The surface that the binder covered on its target, a cysteine-rich repeat protein from Paracoccaceae, consisted of a helical face and the loops beside it. The helices presented alanine, threonine, tyrosine and methionine side chains along with arginine. An adjoining loop offered exposed backbone, a glutamate and an arginine, and a second loop placed an arginine and a leucine at the edge of the site.

The target had the sequence: MRRIFGLQGLALAAMLVAQATYARADMMTACSSEVARYCANVSEGRGRVSACLASYMGQLGAACRPEVQAVGKSRLTPSYVRKVFNPAFRLALPQVCTGPAAQYCPGMTPGEGRVFACLYAYSDRVGKTCSDAAQVALKQVQ

The binder was an antibody Fv, which began as: VH: QVQLVQSGGGVVQPGRSLKLSCLASGYIFLLFDQNWVKQRPGRGLEWIGRIRYFTDDTHYNQDFKDRFTISRDKSKNTLYLQMNSLRPEDTAVYYCARRVDDVLLDWGQGTLVTVSS VL: DIQMTQSPSTLSASVGDRVTITCKASENKDDDLSWYQQKPGKAPKLLIYGNSNLHTGVPSRFSGSGSGTDFTLTISSLQPDDFATYYCGQDDDYKYTFGQGTKVEVK

Backbone model:
């Protein structure tokens, strides 16, 4: 439960509520160097920056990685997107996404799940055809 | 803890220019999109535009694109709204707001601009 | 080019009333919808994000619902502190759009 209401200790409740509400802000702070290095061109919103960071999970520092994982498990992340936060996840890349992946996700191997995290991070730019195909592919995997 | 303190408003004649300021504290300024919002007296909220974190790319409501410019000074933690060719309908309270995720979470106190002949 | 249409524009109500405000988007963008409260002379403050999640410190009498293009803010039992203007808002990647507002005033 991200909201705690009616608990004793207003100062404690305010701290818990602030952390739950600002989980995205906490991640940005802990990951400031990684955001600057890997994700500076990614648009804010809809969990795009956290998905970008997830596509670089193996390269995140010790302060950053736990915050990205926490965001991935939260209600702030759509259920079908949560799989891309697992670095072992694998899924075949839809053919319509090969161009956008080459453009926005250089150095990422097709078939790696991280490519889907990266494509989601650029969902405002990769075009509707690729974005829809990637979403369908993610939703069909259990 | 997060504060957005606004300044720079006042009364100006039509056709003149004015630059509004918004001083940010309590967070890392460059890490978040910053927004401007207009509210005419007795009217609703109207989004003007934003400046994006890190890249300083800007996006504008089409109605303001030709006369208003958003910028920031990272060394001063200050967001700016440059308003040119002011008209009587620009008379409004102007708010700055920090975006977190998909919401305008933290707001400044507002700055009144009055454009009258 | 998303338009957000709120209804009603003005609502007269008494303490204890159930109040319902609607917001309709001209397009389904699959975006999170937010609700804001604004009192005279004050900046807006966030009430609800992601269609239905209460922001920190917001009383439980406030609730949000809806998806796609149709969204609702409900106040289950209006209190004196709730007389204010309410706005829906939606972030559409490159712009933010507000509804025109709903003023809730004393009957």
């Amino acid at each position: 439960m991200r909201r705690i209401f009616g608990l004793q200790g207003l100062a404690l409740a305010a701290m818990l509520v602030a952390q739950a509400t600002y989980a995205r802000a906490d991640m940005m702070t802990a990951c400031s160097s990684e955001v600057a290095r890997y994700c500076a061109n990614v648009s804010e919103g809809r969990g795009r920056v956290s998905a970008c960071l997830a596509s670089y999970m193996g390269q995140l520092g010790a302060a950053c990685r736990p915050e990205v994982q926490a965001v991935g498990k939260s209600r702030l992340t759509p259920s079908y997107v949560r799989k891309v936060f697992n670095p072992a996840f694998r899924l075949a890349l839809p053919q319509v996404c090969t161009g956008p992946a080459a453009q926005y996700c250089p150095g990422m191997t097709p078939g790696e799940g991280r490519v889907f995290a990266c494509l989601y991070a650029y969902s405002d730019r990769v075009g509707k055809t690729c974005s829809d195909a990637a979403q369908v592919a993610l939703k069909q995997v259990q | 803890q997060v504060q957005l303190v606004q300044s720079g408003g006042g009364v100006v004649q039509p056709g003149r220019s004015l630059k509004l300021s918004c001083l940010a504290s309590g967070y890392i300024f460059l890490l978040f999109d910053q927004n401007w919002v207009k509210q005419r007296p007795g009217r609703g909220l109207e989004w003007i535009g934003r400046i994006r974190y890190f890249t300083d790319d800007t996006h504008y409501n089409q109605d303001f694109k030709d006369r208003f410019t958003i910028s920031r000074d990272k060394s001063k933690n200050t967001l700016y709204l440059q308003m040119n060719s002011l008209r009587p309908e620009d008379t409004a309270v102007y708010y700055c707001a920090r975006r977190v995720d998909d919401v305008l979470l933290d707001w400044g106190q507002g700055t009144l601009v009055t454009v009258s002949s | 080019d998303i338009q957000m249409t709120q209804s009603p524009s003005t609502l007269s109500a008494s303490v204890g009333d159930r109040v319902t405000i609607t917001c309709k988007a001209s397009e389904n963008k699959d975006d999170d919808l937010s609700w804001y409260q604004q009192k005279p002379g004050k900046a807006p403050k966030l009430l609800i994000y992601g269609n239905s999640n209460l922001h920190t410190g917001v009383p439980s009498r406030f609730s949000g619902s809806g998806s796609g293009t149709d969204f609702t803010l409900t106040i289950s039992s209006l209190q004196p502190d709730d007389f204010a203007t309410y706005y829906c808002g939606q972030d559409d990647d490159y712009k933010y759009t507000f509804g025109q507002g709903t003023k809730v005033e004393v009957k």

Residues were numbered sequentially along each chain, without an antibody numbering scheme; below, binder residues are marked heavy-chain or light-chain. All structures and binding outcomes were computational estimates, and none was measured. Each variant was made from, and compared with, the best design so far, called the template.

In the starting model, heavy-chain CDR-H1 lay against the target helix bearing Ala25, Met28 and Ser32, while CDR-H2 and CDR-H3 followed the target loop from Cys39 to Arg46. The light chain reached target Arg46, Arg48 and Asp124 through CDR-L3, and target Leu76 through its framework.

The first variant combined heavy-chain R99G with light-chain Y94P, and its predicted binding was far weaker. Heavy-chain Arg99 had rested against target Glu44 and hydrogen-bonded to its backbone, while light-chain Tyr94 had formed a hydrogen bond with target Asp124. The variant could not be placed on the target with confidence. Glycine and proline lack the groups that made those bonds, and both can alter loop conformation, so either substitution could have been responsible.

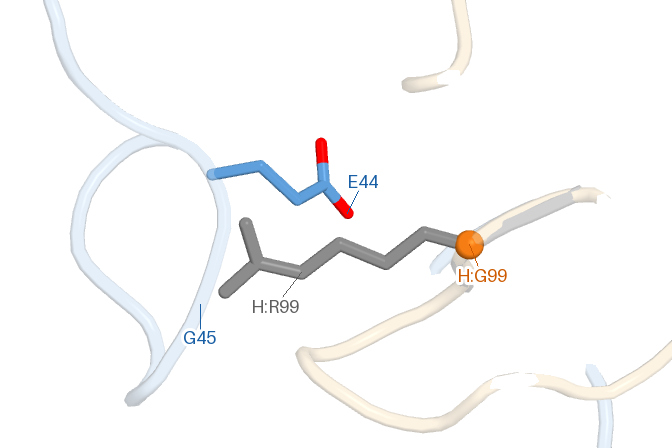
Heavy-chain R99G is overlaid on the template's pose, with the old side chain in gray, the new one in orange, and target Glu44 and Gly45 in blue. Here and below, any dashes link polar atoms that lie close in one sampled model; some don't hold up in repeat predictions, and the text doesn't count them.

Heavy-chain F32I/D33H was strongly disfavored by the calculation. In the template, heavy-chain Phe32 covered target Ala25 and Met28, whereas heavy-chain Asp33 only grazed target Glu44. No reliable binding pose emerged for the variant. Isoleucine may have fitted the nonpolar patch less well than a flat ring, but its effect could not be separated from that of the histidine.

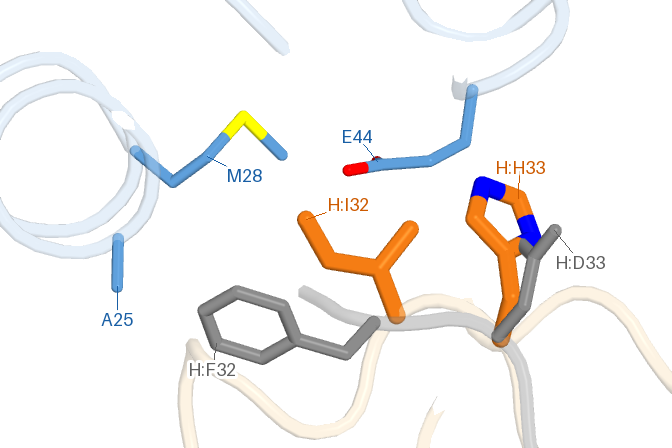
Heavy-chain F32I/D33H is superimposed on the template's pose beside target Ala25, Met28 and Glu44.

With heavy-chain D33F/Y53L, predicted affinity was much lower. Heavy-chain Tyr53 had lain against target Met28 and Val42 and hydrogen-bonded to the backbone of target Cys39 and Val42. A leucine side chain cannot form such bonds, and the phenylalanine simultaneously added bulk near target Glu44. The modelled complex was too uncertain to show which mattered more.

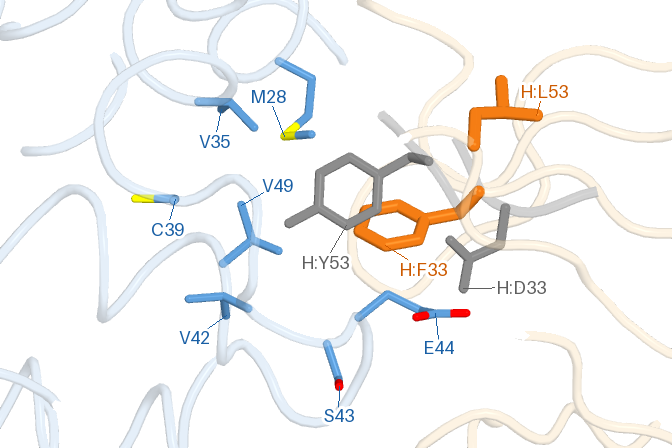
Heavy-chain D33F/Y53L is shown with target residues including Met28, Cys39, Val42 and Glu44.

Heavy-chain D33F alone had a large negative predicted effect. It too left no dependable pose, so the loss of the tyrosine was not needed to explain the preceding result. The marginal contact of heavy-chain Asp33 with target Glu44 did not account for such sensitivity. One inference, compatible with both the histidine and the phenylalanine variants, was that this position had little room for a ring.

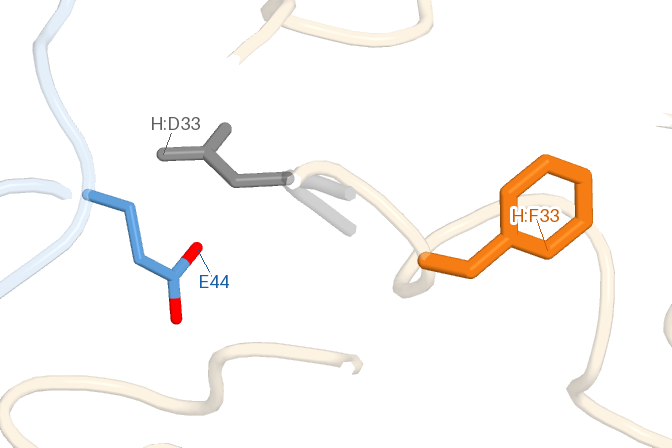
Heavy-chain D33F is placed on the template's pose next to target Glu44.

The framework substitution light-chain Y49R was expected to reduce affinity. Light-chain Tyr49 had leaned on target Leu76, and with arginine in its place the binding geometry became uncertain. An aromatic ring gives leucine a broad nonpolar surface, which a flexible, charged side chain probably replaced poorly.

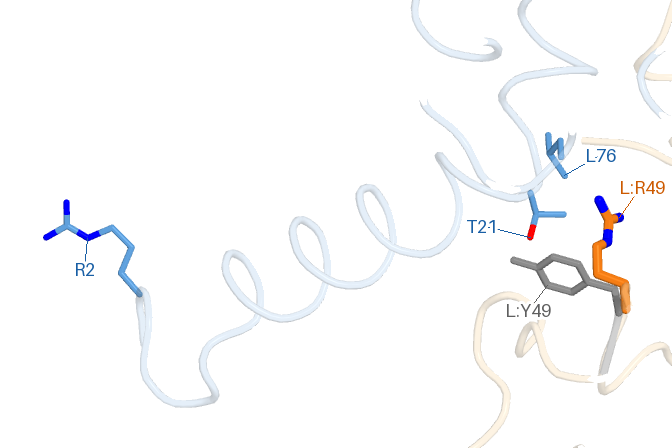
Light-chain Y49R appears with target Arg2, Thr21 and Leu76.

Light-chain D92H made predicted binding much weaker. Light-chain Asp92 had only brushed target Arg46, and the variant gave no trustworthy pose, so the contacts explained little. Removing a negative charge near the target's arginines, or disturbing the shape of CDR-L3, may have contributed.

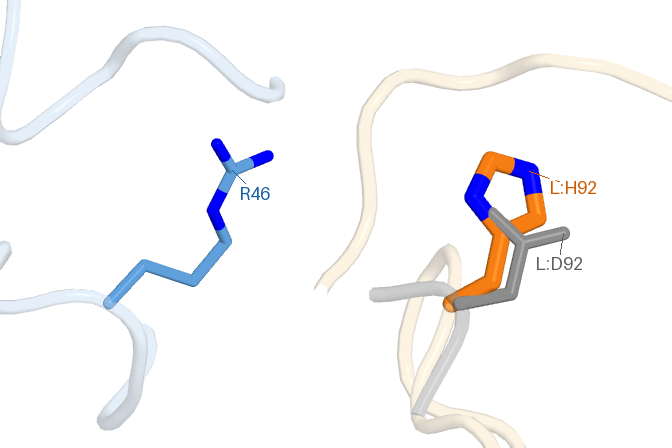
Light-chain D92H is shown beside target Arg46.

Heavy-chain F54L was favored by the calculation, and this variant replaced the starting design as the template. Heavy-chain Phe54 had spread across target Val35, Ala36 and Ala40; the leucine retained only Ala40, while the neighboring heavy-chain Tyr53 gained packing against target Glu44. The smaller hydrophobic residue may have let CDR-H2 settle more closely onto the target loop, even though it touched less of the target itself.

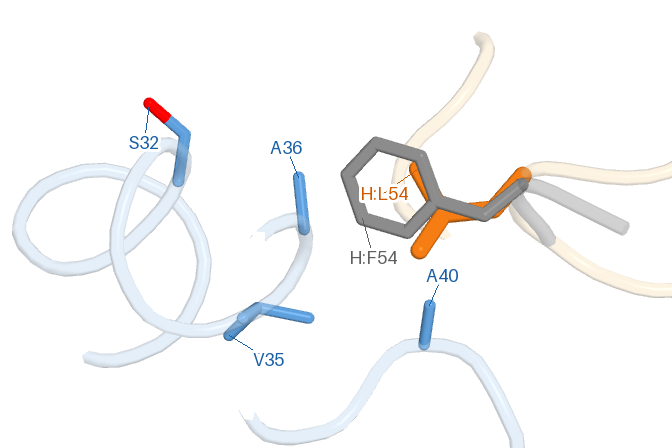
Heavy-chain F54L is shown with target Ser32, Val35, Ala36 and Ala40.

Light-chain D30S left predicted affinity essentially unchanged and was not retained. The aspartate had made no consistent contact with the target, and the serine only just reached target Arg46. An exchange of small polar residues at this margin apparently neither cost nor added much.

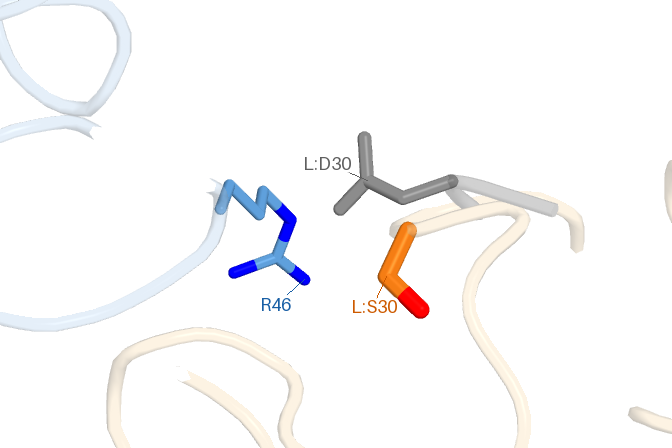
Light-chain D30S is drawn alongside target Arg46.

For light-chain N53G, the predicted effect was about neutral. Light-chain Asn53 had made only a glancing contact with target Arg75, and glycine made no steady contact at all. There seemed to be little to lose here in this template, which was kept as it was.

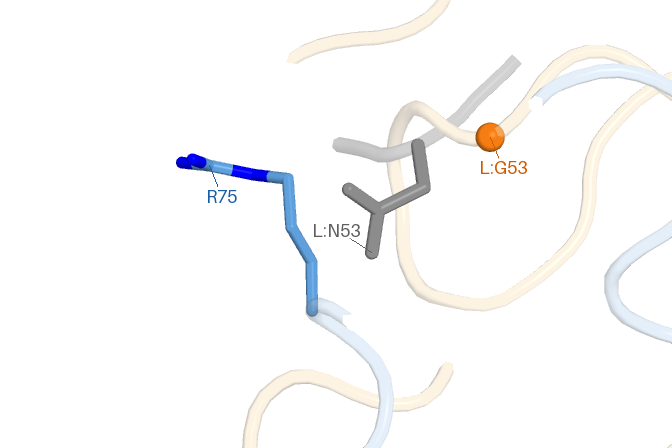
Light-chain N53G appears near target Arg75.

Heavy-chain D101E together with light-chain D32Y gave higher predicted affinity, and both substitutions entered the template. By this stage heavy-chain Asp101 lay against target Arg24 and Gly45, formed a salt bridge with that arginine, and hydrogen-bonded to the backbone of target Arg46 and Gly47, while its own backbone bonded to target Glu44. Glutamate, longer by a methylene group, preserved all of this and also reached target Leu76. Light-chain Tyr32 packed against target Arg46, which the aspartate had scarcely met; aromatic rings are well suited to lying along an arginine. The added packing presumably outweighed a new close approach between the like charges of heavy-chain Arg99 and target Arg46, although neither substitution could be credited individually.

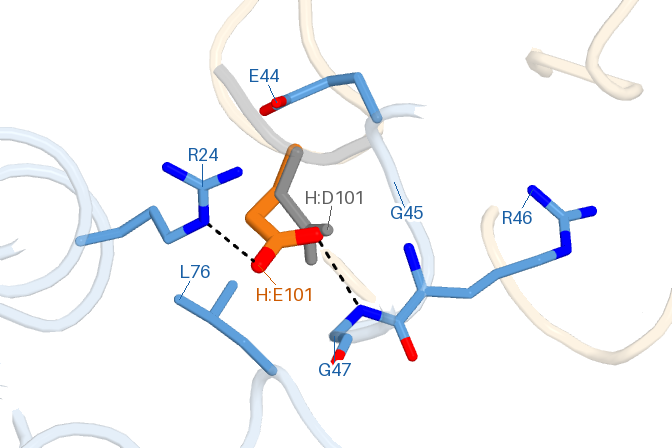
Heavy-chain D101E is shown among target Arg24, Glu44, Gly45, Arg46, Gly47 and Leu76.

Light-chain S52D/N53I was neither favored nor disfavored by the calculation and was not carried forward. Light-chain Asp52 formed a salt bridge with target Arg75, where serine had made no lasting contact. In the current template, however, light-chain Asn53 both hydrogen-bonded to and packed against that arginine, and isoleucine kept only the packing. Elsewhere, new hydrogen bonds from the light chain to target Gln19 and Ala20 came with lost packing on target Ala20 and Thr21. The gains and losses appeared to cancel.

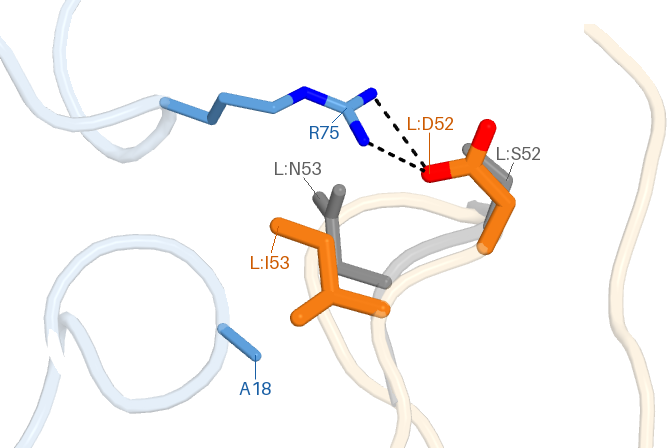
Light-chain S52D/N53I is shown with target Ala18 and Arg75.

Heavy-chain V100Y was expected to reduce affinity sharply. Heavy-chain Val100 had nestled against target Thr21 and Arg24, and the tyrosine variant could not be positioned reliably. The likely reason was steric, since a space against the helix that suited valine might not admit a large ring.

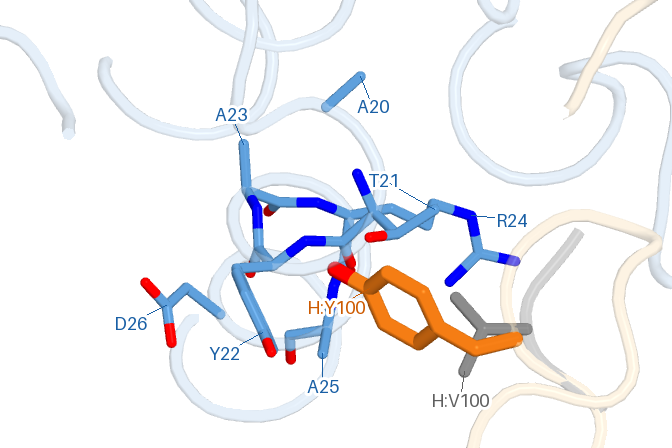
Heavy-chain V100Y is overlaid on the template's pose against the target segment from Ala20 to Asp26.

Pairing heavy-chain V103E with light-chain S52D weakened predicted binding. Heavy-chain Val103 had been in slight contact with target Thr21, and the new glutamate formed a salt bridge with target Arg24. Heavy-chain Glu101, however, lost both its own bridge to that arginine and its contact with target Leu76, and heavy-chain Leu105 left target Thr21. Light-chain Asp52 this time hardly reached target Arg75. The two glutamates may have competed for one partner, although the heavy-chain substitution was not tested alone.

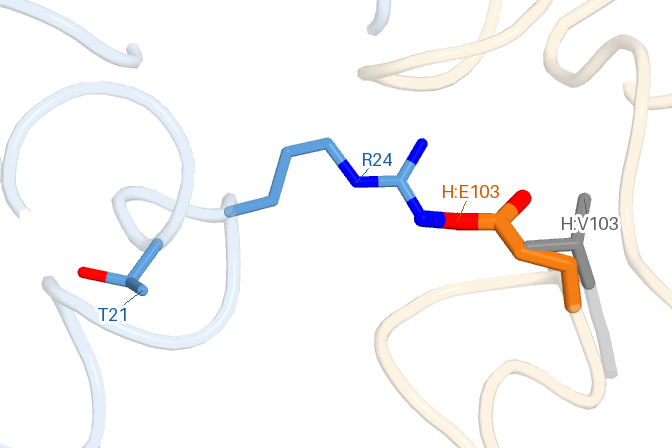
Heavy-chain V103E appears with target Thr21 and Arg24.

The predicted effect of heavy-chain F32V was strongly negative. Valine gave up the phenylalanine's packing on target Ala25 and Met28 and merely skimmed target Glu44 in a shifted pose. Heavy-chain Ile28 and Leu31 also lost their contacts with that helix, while heavy-chain Leu54 gained target Asn41 and Val42 and heavy-chain Arg52 came close to the like charge of target Arg48. This suggested that the aromatic ring anchored CDR-H1 on the helix, in keeping with the earlier variant that carried isoleucine there.

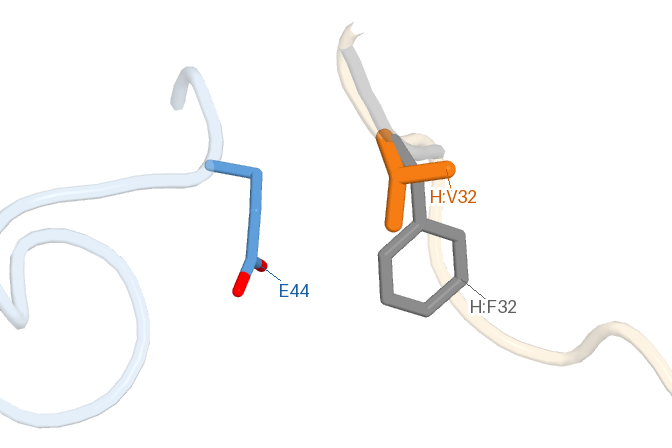
Heavy-chain F32V is shown near target Glu44, with the template superimposed on the variant's pose.

Light-chain D91E strengthened predicted binding and was incorporated into the template. The backbone of light-chain Asp91 had hydrogen-bonded to target Arg46; glutamate kept this bond and added a salt bridge to the same arginine. Light-chain Thr56 gained a hydrogen bond to the backbone of target Ala18, whereas light-chain Asp93 lost its bridges to target Arg46 and Arg48. The longer side chain may have placed its charge well enough to more than repay those losses.

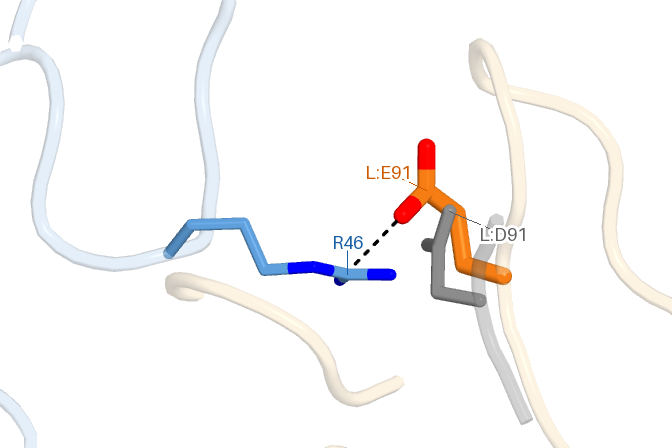
Light-chain D91E is drawn next to target Arg46.

Heavy-chain Y53M resulted in far lower predicted affinity. The tyrosine had packed against target Met28 and Glu44 while hydrogen-bonding to the backbone of target Cys39 and Val42, but methionine held no consistent contact. Heavy-chain Arg52, Leu54 and Thr55 picked up contacts with target Cys39, Ala36 and Ala40, respectively, evidently without compensating. As the earlier leucine-containing variant also allowed, hydrophobicity alone seemed insufficient at a site suited to both a ring and a hydroxyl group.

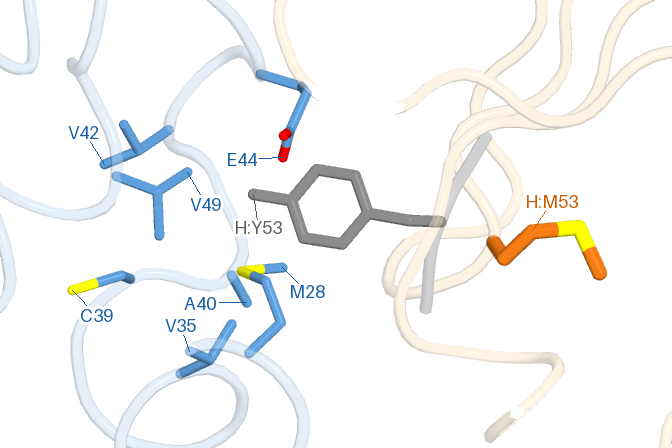
Heavy-chain Y53M is shown with target residues including Met28, Cys39, Ala40, Val42 and Glu44.

The best design overall carried heavy-chain F54L/D101E and light-chain D32Y/D91E. Its predicted binding was far stronger than that of the starting design, and its interface was modelled with confidence.

Its sequence was: VH: QVQLVQSGGGVVQPGRSLKLSCLASGYIFLLFDQNWVKQRPGRGLEWIGRIRYLTDDTHYNQDFKDRFTISRDKSKNTLYLQMNSLRPEDTAVYYCARRVEDVLLDWGQGTLVTVSS VL: DIQMTQSPSTLSASVGDRVTITCKASENKDDYLSWYQQKPGKAPKLLIYGNSNLHTGVPSRFSGSGSGTDFTLTISSLQPDDFATYYCGQEDDYKYTFGQGTKVEVK

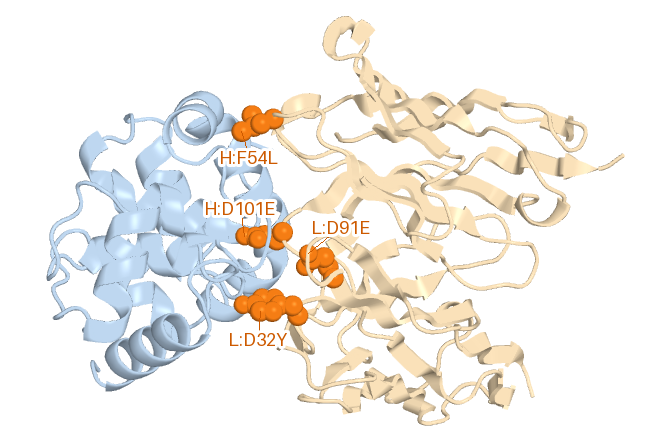
The whole final complex is shown with the target in pale blue, the binder in pale orange, and the side chains that differ from the start as orange spheres.

Taken together, the predictions favored a binder that held the target's helical face and the adjoining loop at once. Heavy-chain Phe32 supplied an aromatic cover for target Ala25 and Met28, and heavy-chain Tyr53 joined packing on that methionine to hydrogen bonds with the loop backbone. More compact side chains were preferred nearby: leucine over phenylalanine at heavy-chain position 54, valine over tyrosine at heavy-chain position 100, and aspartate over phenylalanine at heavy-chain position 33. The target's arginines were best met by well-placed acids, with heavy-chain Glu101 at target Arg24 and light-chain Glu91 and heavy-chain Asp102 at target Arg46. Light-chain Tyr32 also lay along the latter arginine, although its benefit was seen only jointly with heavy-chain Glu101, and tyrosine suited light-chain position 49 beside target Leu76.

The calculations disfavored replacing the aromatic residues at heavy-chain positions 32 and 53 with aliphatic ones or methionine, exchanging light-chain Asp92 for histidine, and introducing glycine and proline together in place of heavy-chain Arg99 and light-chain Tyr94. They also cautioned against a second acid competing for target Arg24. The substitutions tried at light-chain positions 30, 52 and 53 brought no predicted gain, even when they created a salt bridge, so a new contact had to be judged against whatever it displaced.